# Side-chain swaps in a minibinder against hydroxymyristoyl-ACP dehydratase

The starting design is a 64-residue minibinder that lays two helices against hydroxymyristoyl-ACP dehydratase from Cryptobacteroides.

Target sequence, possibly one domain of the protein: MIPESVNISGADILSLVPQRPPMVMVDEFGGIAPDGRSWTALTVREDNVFFAGGSLAAPGIVEHIAQSAAARAGFLHMRENRPVPEGFIASVEKMKFSLNLPKAGDRLETSVEVLADIFNMSLVHAVCRNGSETVAEGNMKIYLNEEAQEK

Starting design: QNIKVDENFLKAYEKLIEAFEQIVKEFAEEAGEEDKELLKALKAALKALKEDYKTFKKIYEEQQ

Here is the predicted structure of the unmutated complex.
């Protein structure tokens, strides 16, 4: 049973998401706050597959958001003793970016709020911050397929 | 470490490309003069993402 106040990090993050190195874009999961938002973090590394030209490229931030939503779902499934679902981006809407892309050593902190759950789809709102600056914010639909994980 | 590319990596990458294409399309439809620098940066990022995908797909095919 995962405690209500958790900080899942290191190798344990792999229990929340199906992605494996080098595609893992979440380092920490900080649980779900009383207001229903989940928190994740990513420390930007120069060896990240999306690191180019001195910064983490915007598509890397999109993938980080997707995995943040997937980690939230994985956490909830584990609390219910259900298989961790396989998650993929279905669509995005109103996703906006800052020109100030994260640099090596920066720690991105991302909140995810579920707006709607319909069968195997989750619509979320995500806010990704680098310190006090919002570097990306928007809506995303994620496929969450737990039957693939069971097999 | 050497990059291992499997089917889930490629599938996730393809979905990321589709998502980022939609992002660029939506922003381009709404962009004004003040947004030209950001739009140019996002278009360049999309181009780079697609080129990286070609590289990863080649790696996957070579690992088969």
């Amino acid at each position: 049973m995962i405690p209500e106040s958790v900080n899942i990090s290191g190798a344990d993050i792999l229990s929340l998401v199906p992605q494996r190195p080098p595609m893992v874009m979440v380092d920490e999961f900080g649980g779900i706050a009383p207001d229903g938002r989940s928190w994740t973090a990513l420390t930007v590394r120069e060896d990240n597959v999306f690191f180019a030209g001195g910064s983490l490229a915007a598509p890397g931030i999109v993938e980080h958001i997707a995995q943040s939503a997937a980690a939230r779902a994985g956490f909830l499934h584990m609390r219910e003793n259900r298989p961790v679902p396989e998650g993929f981006i279905a669509s995005v809407e109103k996703m906006k970016f800052s020109l100030n892309l994260p640099k090596a050593g920066d720690r991105l902190e991302t909140s995810v709020e579920v707006l709607a759950d319909i069968f195997n789809m989750s619509l979320v709102h995500a806010v990704c911050r680098n310190g006090s600056e919002t570097v990306a914010e928007g809506n995303m639909k994620i496929y969450l397929n737990e039957e693939a994980q069971e097999k | 470490q050497n990059i291992k590319v499997d089917e889930n990596f490629l599938k996730a990458y393809e979905k990321l490309i589709e998502a980022f294409e939609q992002i660029v399309k939506e922003f381009a439809e709404e962009a004004g003069e003040e947004d030209k620098e950001l739009l140019k940066a996002l278009k360049a990022a999309l181009k780079a993402l697609k080129e990286d995908y070609k590289t990863f797909k080649k790696i996957y095919e070579e690992q088969q």

Along the binder's first helix, L16, F20 and I23 cover a largely nonpolar patch that includes target residues F50, P59, V62 and F97, while K11, A12 and K15 lie against the target's F88. The second helix reaches target F50, P59, F97 and L99, and the binder's I3 and F9 meet the target loop around P22. All structures and changes in binding described here come from computation, not measurement.

## I to P at position 23

Swapping I for P at position 23 is predicted to weaken binding greatly. I23 rests against target V92, M95 and F97, whereas the mutant cannot be placed on the target with confidence. Proline lacks a backbone NH and tends to break helices, so both the packing and the helix may suffer. The starting design stays.

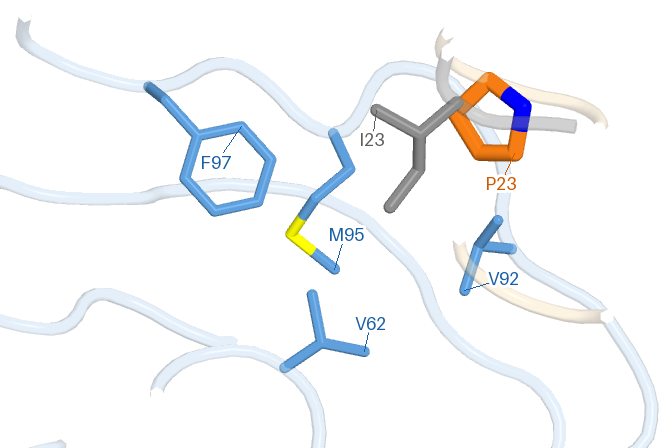
I to P at position 23, overlaid on the earlier pose, with the old side chain gray, the new one orange and target V62, V92, M95 and F97 blue. Dashes in these pictures mark polar contacts in a single prediction; the discussion ignores those that don't recur across predictions.

## Y to I at position 13

Y to I at position 13 leaves predicted binding about the same. Either side chain touches target M23 and F50, which suggests that an aromatic ring is not essential here. The swap is not kept.

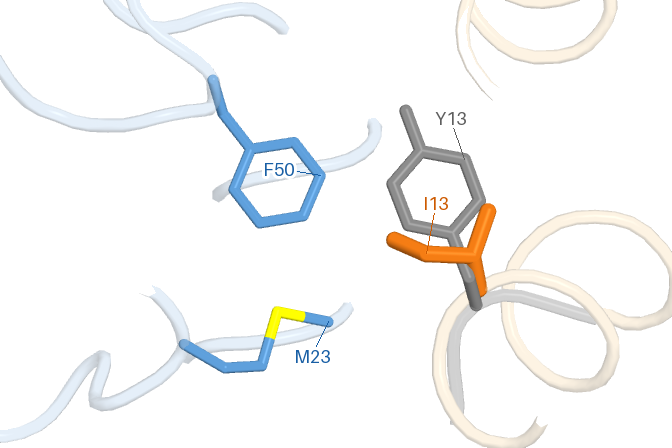
Y to I at position 13, beside target M23 and F50.

## K to N at position 15

The mutant with K to N at position 15 is a better predicted binder. Lysine only leans on target F88; asparagine keeps that contact, reaches target I89 and hydrogen bonds to its backbone. A short amide seems well suited to the exposed backbone of this strand. The binder's Q22 also gains a hydrogen bond, to the backbone of target V92, as nearby packing shifts. This mutant becomes the best design so far.

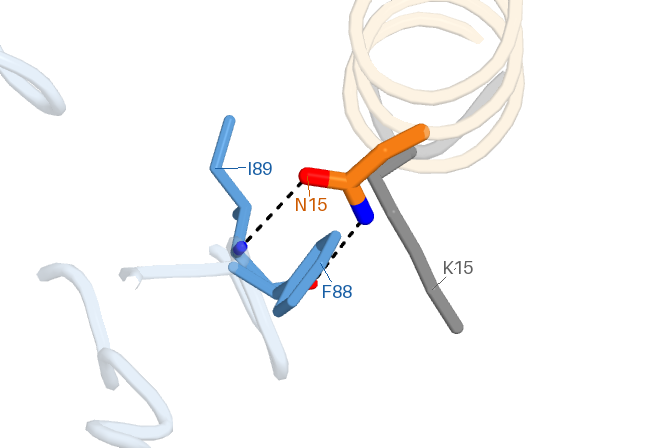
K to N at position 15, beside target F88 and I89.

## E to K at position 26

E to K at position 26 is expected to make little difference. Glutamate touches target E93 and hydrogen bonds to the backbone of target K94, while lysine bonds to the backbone of target V92, which the binder's Q22 releases. Charge appears to matter little here, and E26 stays.

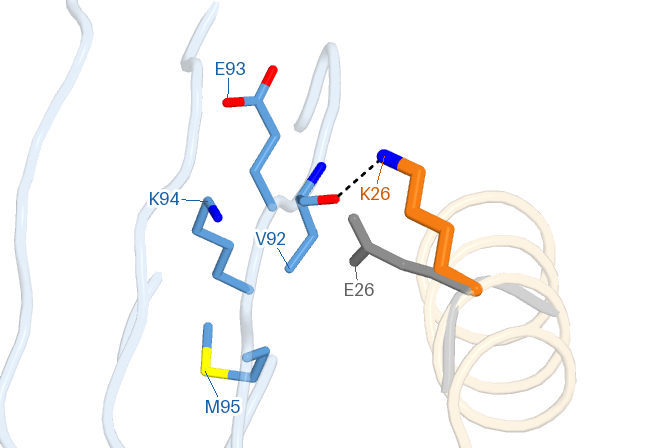
E to K at position 26, near target V92, E93, K94 and M95.

## E to K at position 7, L to Q at 38 and A to S at 45

Together, E to K at position 7, L to Q at 38 and A to S at 45 leave predicted binding essentially unchanged. Position 7 has no lasting target contact in either form. Q38 retains leucine's contacts with target F97 and L99 and adds a hydrogen bond to the F97 backbone, and S45 sits on target P59 as alanine does. Preserved packing may explain why the added polarity is tolerated. None of these swaps is carried forward.

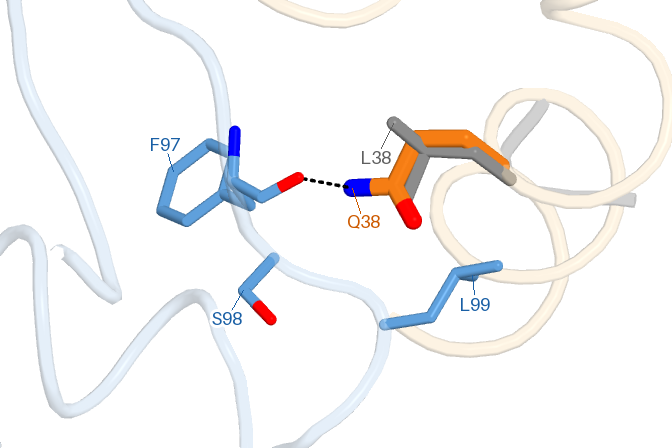
L to Q at position 38, beside target F97, S98 and L99.

## N to R at position 15, F to N at 27 and L to V at 38

Combining N to R at position 15, F to N at 27 and L to V at 38 is expected to hurt. R15 still touches target F88 but loses both the packing and the hydrogen bond with target I89, and the shorter V38 no longer reaches target F97. A new hydrogen bond from N27 to the backbone of target M95 and a salt bridge from binder E30 to target K96 evidently do not compensate. Losing N15 is a plausible cause, though the swaps are not tested separately. The mutant is dropped.

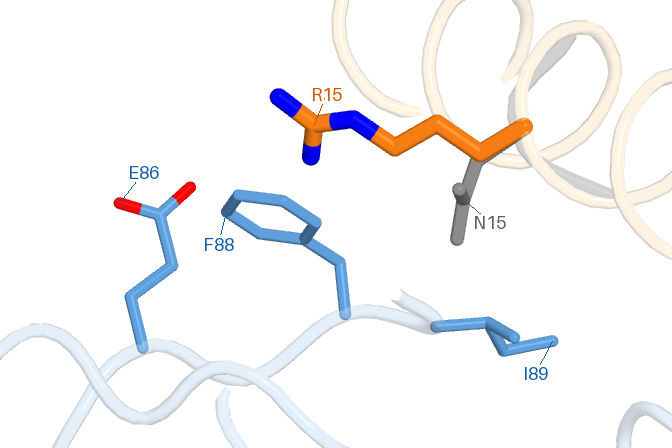
N to R at position 15, near target E86, F88 and I89.

## K to I at position 11, A to I at 45 and L to F at 49

A much poorer predicted binder results from K to I at position 11, A to I at 45 and L to F at 49. I11 only grazes target F88, where lysine rested against it. I45 still meets target P59, and F49 still meets target F50 and P59, but binder residues A12, Y13 and L38 each lose packing. The added bulk around P59 may wedge the helices away, although no single swap can be blamed. All three are discarded.

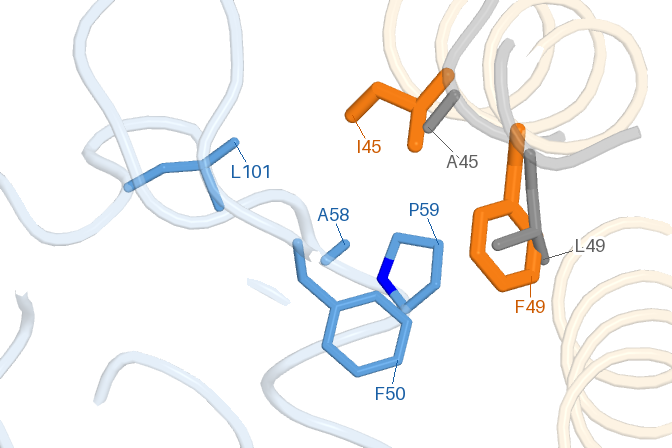
L to F at position 49 and A to I at 45, near target F50, A58, P59 and L101.

## E to L at position 37

Predicted binding holds steady with E to L at position 37. Both side chains lie against target L99, so a more hydrophobic partner seems to add little at this spot. E37 is retained.

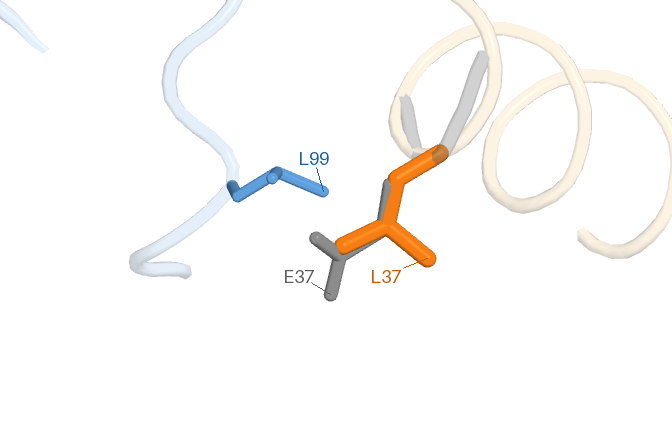
E to L at position 37, beside target L99.

## Y to L at position 13, L to R at 16 and L to W at 42

Y to L at position 13, L to R at 16 and L to W at 42 are together predicted to weaken binding severely. In the best design so far, Y13 touches target M23 and F50, L16 nestles among target F50, P59, V62 and E63, and L42 meets target F97. The mutant has no reliable bound arrangement to compare. Burying a charge at 16 or crowding a large ring into 42 could each be responsible, and the set is abandoned.

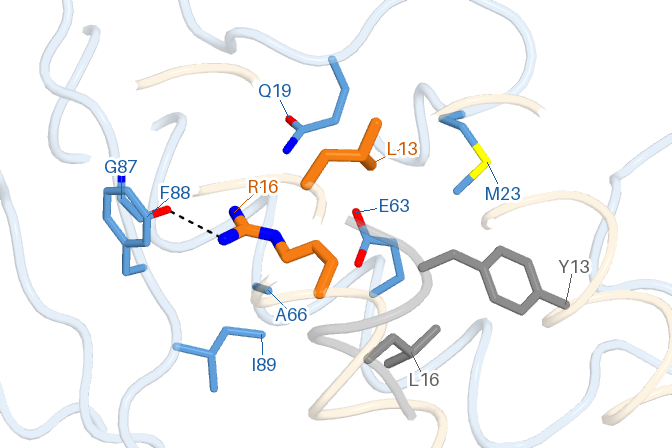
L to R at position 16 and Y to L at 13, with target residues including M23, E63, F88 and I89.

## L to F at position 16

On its own, L to F at position 16 gives a far poorer predicted binder. Leucine's fit among target F50, P59, V62 and E63 gives way to an uncertain placement of the whole binder. Since phenylalanine is also nonpolar, its size or flat shape is the likely problem. L16 remains.

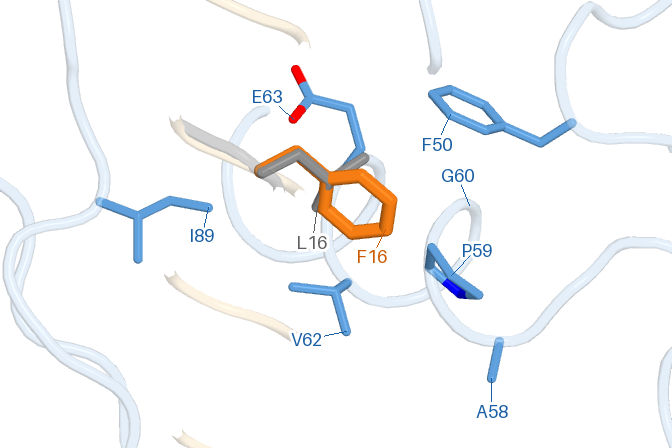
L to F at position 16, overlaid on the earlier pose, with target residues including F50, P59, V62 and E63.

## L to A at position 42

L to A at position 42 is predicted to weaken binding. Leucine reaches target F97, but alanine makes no consistent target contact and probably leaves a gap beside the ring. The swap is not adopted.

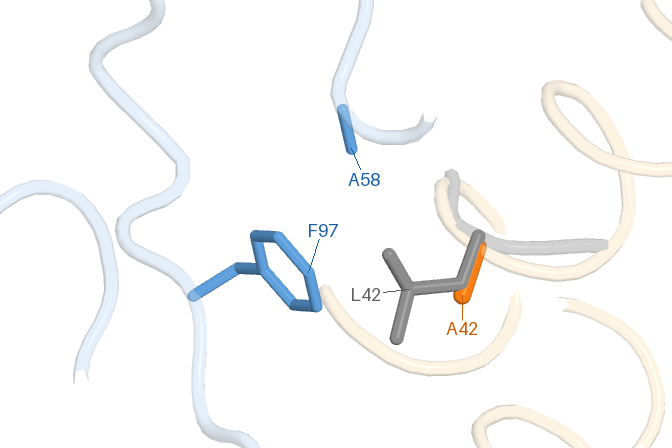
L to A at position 42, near target A58 and F97.

## I to M at position 3, F to M at 9 and A to V at 41

The combination of I to M at position 3, F to M at 9 and A to V at 41 is predicted to strengthen binding. M3 keeps the contact with target P22, and M9 those with target P22 and M23. V41 settles against target L99, which alanine hardly reaches, while the binder's A12 loosens from target M23. Fuller packing on L99 or a better fit of the flexible methionines could explain the gain, so credit belongs to the group. This is now the best design so far.

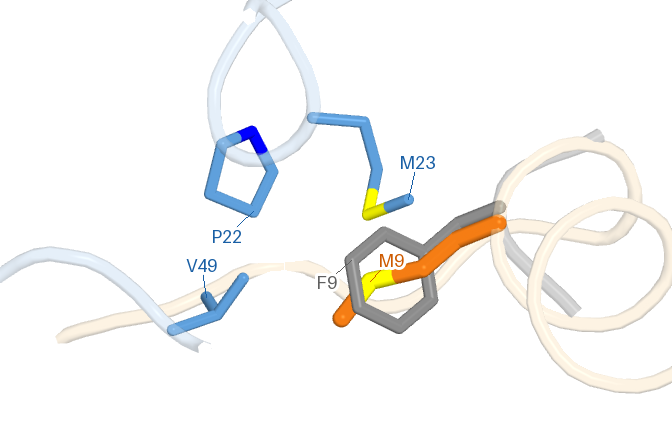
F to M at position 9, near target P22, M23 and V49.

## F to Y at position 56

F to Y at position 56 is expected neither to help nor to hurt. Phenylalanine has no persistent target contact and tyrosine merely brushes target V49, as befits a peripheral position. F56 stays.

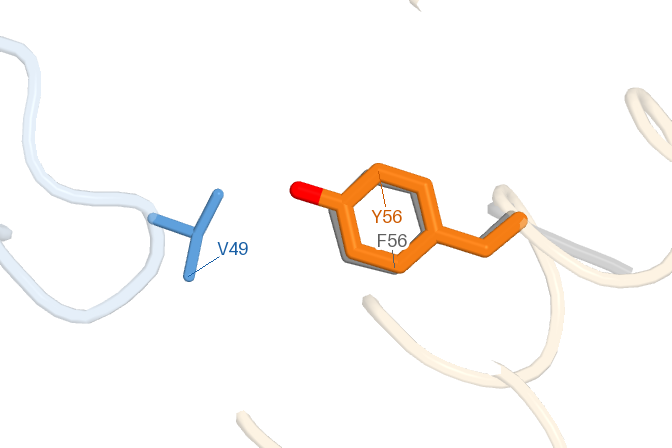
F to Y at position 56, near target V49.

## A to R at position 12

With A to R at position 12, predicted binding is again about level. Alanine scarcely touches target M23, whereas arginine lies against it and forms a salt bridge with target E63. The cost of desolvating and ordering a long charged side chain may offset these gains. The swap is left out.

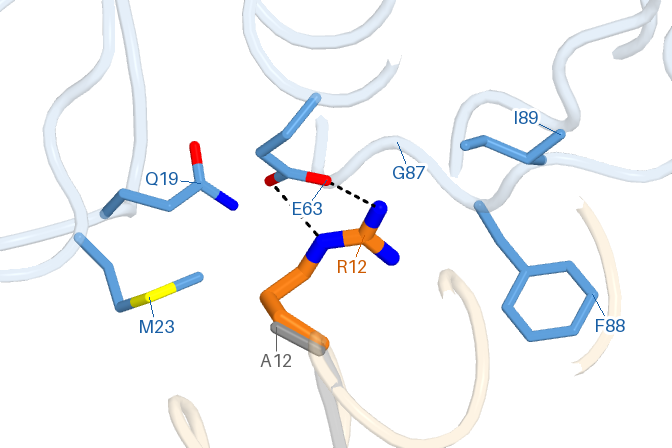
A to R at position 12, with target residues including M23, E63 and F88.

## L to I at position 16, A to Q at 19 and V to Q at 41

L to I at position 16, A to Q at 19 and V to Q at 41 are jointly expected to hurt a great deal. I16 keeps target P59 and V62 but loses F50 and E63. Q19 stays on target I89 and adds a hydrogen bond to the backbone of target A90, and Q41 moves from target L99 to L101. Meanwhile, binder L38 and L42 come off target F97, and E26 loses its hydrogen bond to target K94. The lost packing probably outweighs the new bond, though each swap's share is unknown. None is kept.

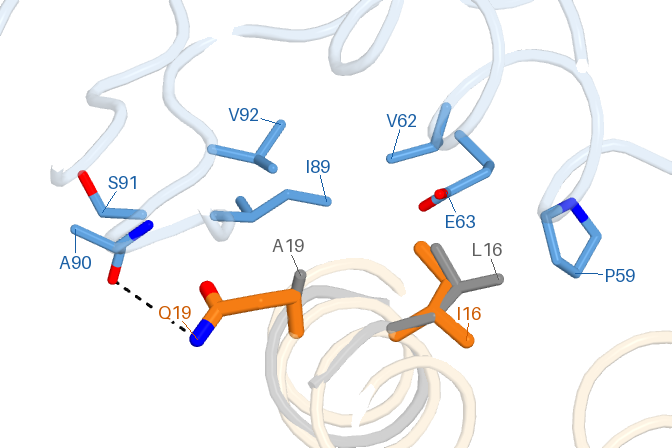
L to I at position 16 and A to Q at 19, with target residues including P59, V62, I89 and A90.

## I to Q at position 23

I to Q at position 23 is predicted to weaken binding sharply. Isoleucine sits among target V62, V92, M95 and F97, and with glutamine no dependable complex emerges. Glutamine is comfortable in helices, so this result, alongside the proline mutant, suggests a need for nonpolar packing as well as an intact helix. I23 is retained.

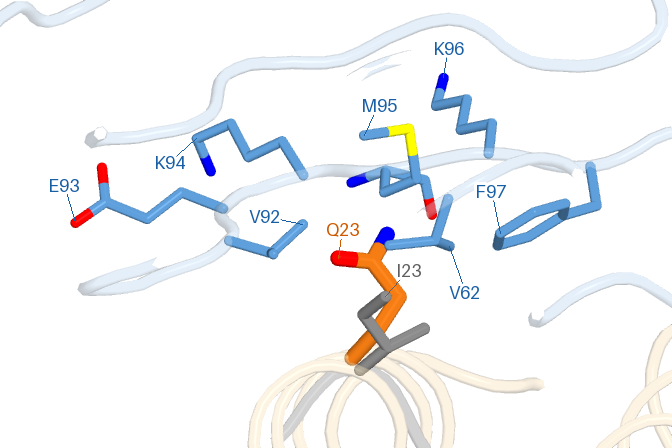
I to Q at position 23, overlaid on the earlier pose, with target residues including V62, V92, M95 and F97.

## The final design and what the target favors

The best design overall carries I to M at position 3, F to M at 9, K to N at 15 and A to V at 41. It is a far better predicted binder than the start, and its interface is modelled with confidence.

Final design: QNMKVDENMLKAYENLIEAFEQIVKEFAEEAGEEDKELLKVLKAALKALKEDYKTFKKIYEEQQ

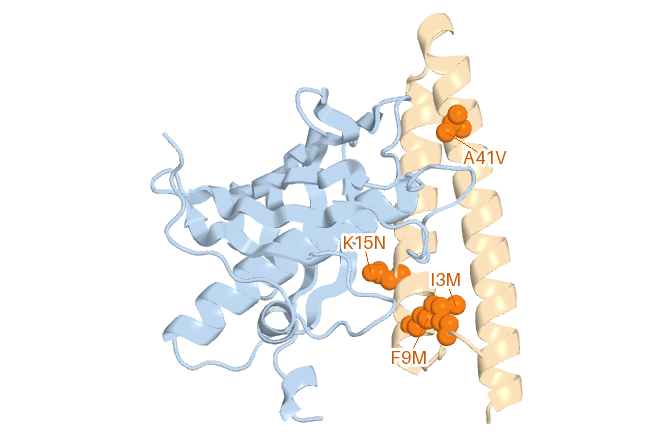
The final complex, with the target pale blue, the binder pale orange and the side chains that differ from the start as orange spheres.

The predictions favor a closely fitted nonpolar center: leucine at binder position 16 against target F50, P59 and V62, isoleucine at 23 among target V62, V92, M95 and F97, and leucine at 42 reaching target F97. The binder's F20 shares this patch but is never varied. Beside the center, they favor asparagine at 15, bonded to the backbone of target I89, and, as a set, methionines at 3 and 9 by target P22 with valine at 41 on target L99. Binder positions 12, 13, 26, 37 and 56 tolerate the swaps tried.

They disfavor an aromatic ring at binder position 16, proline or glutamine at 23, and truncation at 42. Combined mutants also caution against arginine or isoleucine at 16 and extra bulk at 45 and 49. On this surface, a new hydrogen bond or salt bridge is not expected to pay when it comes at the expense of the central packing.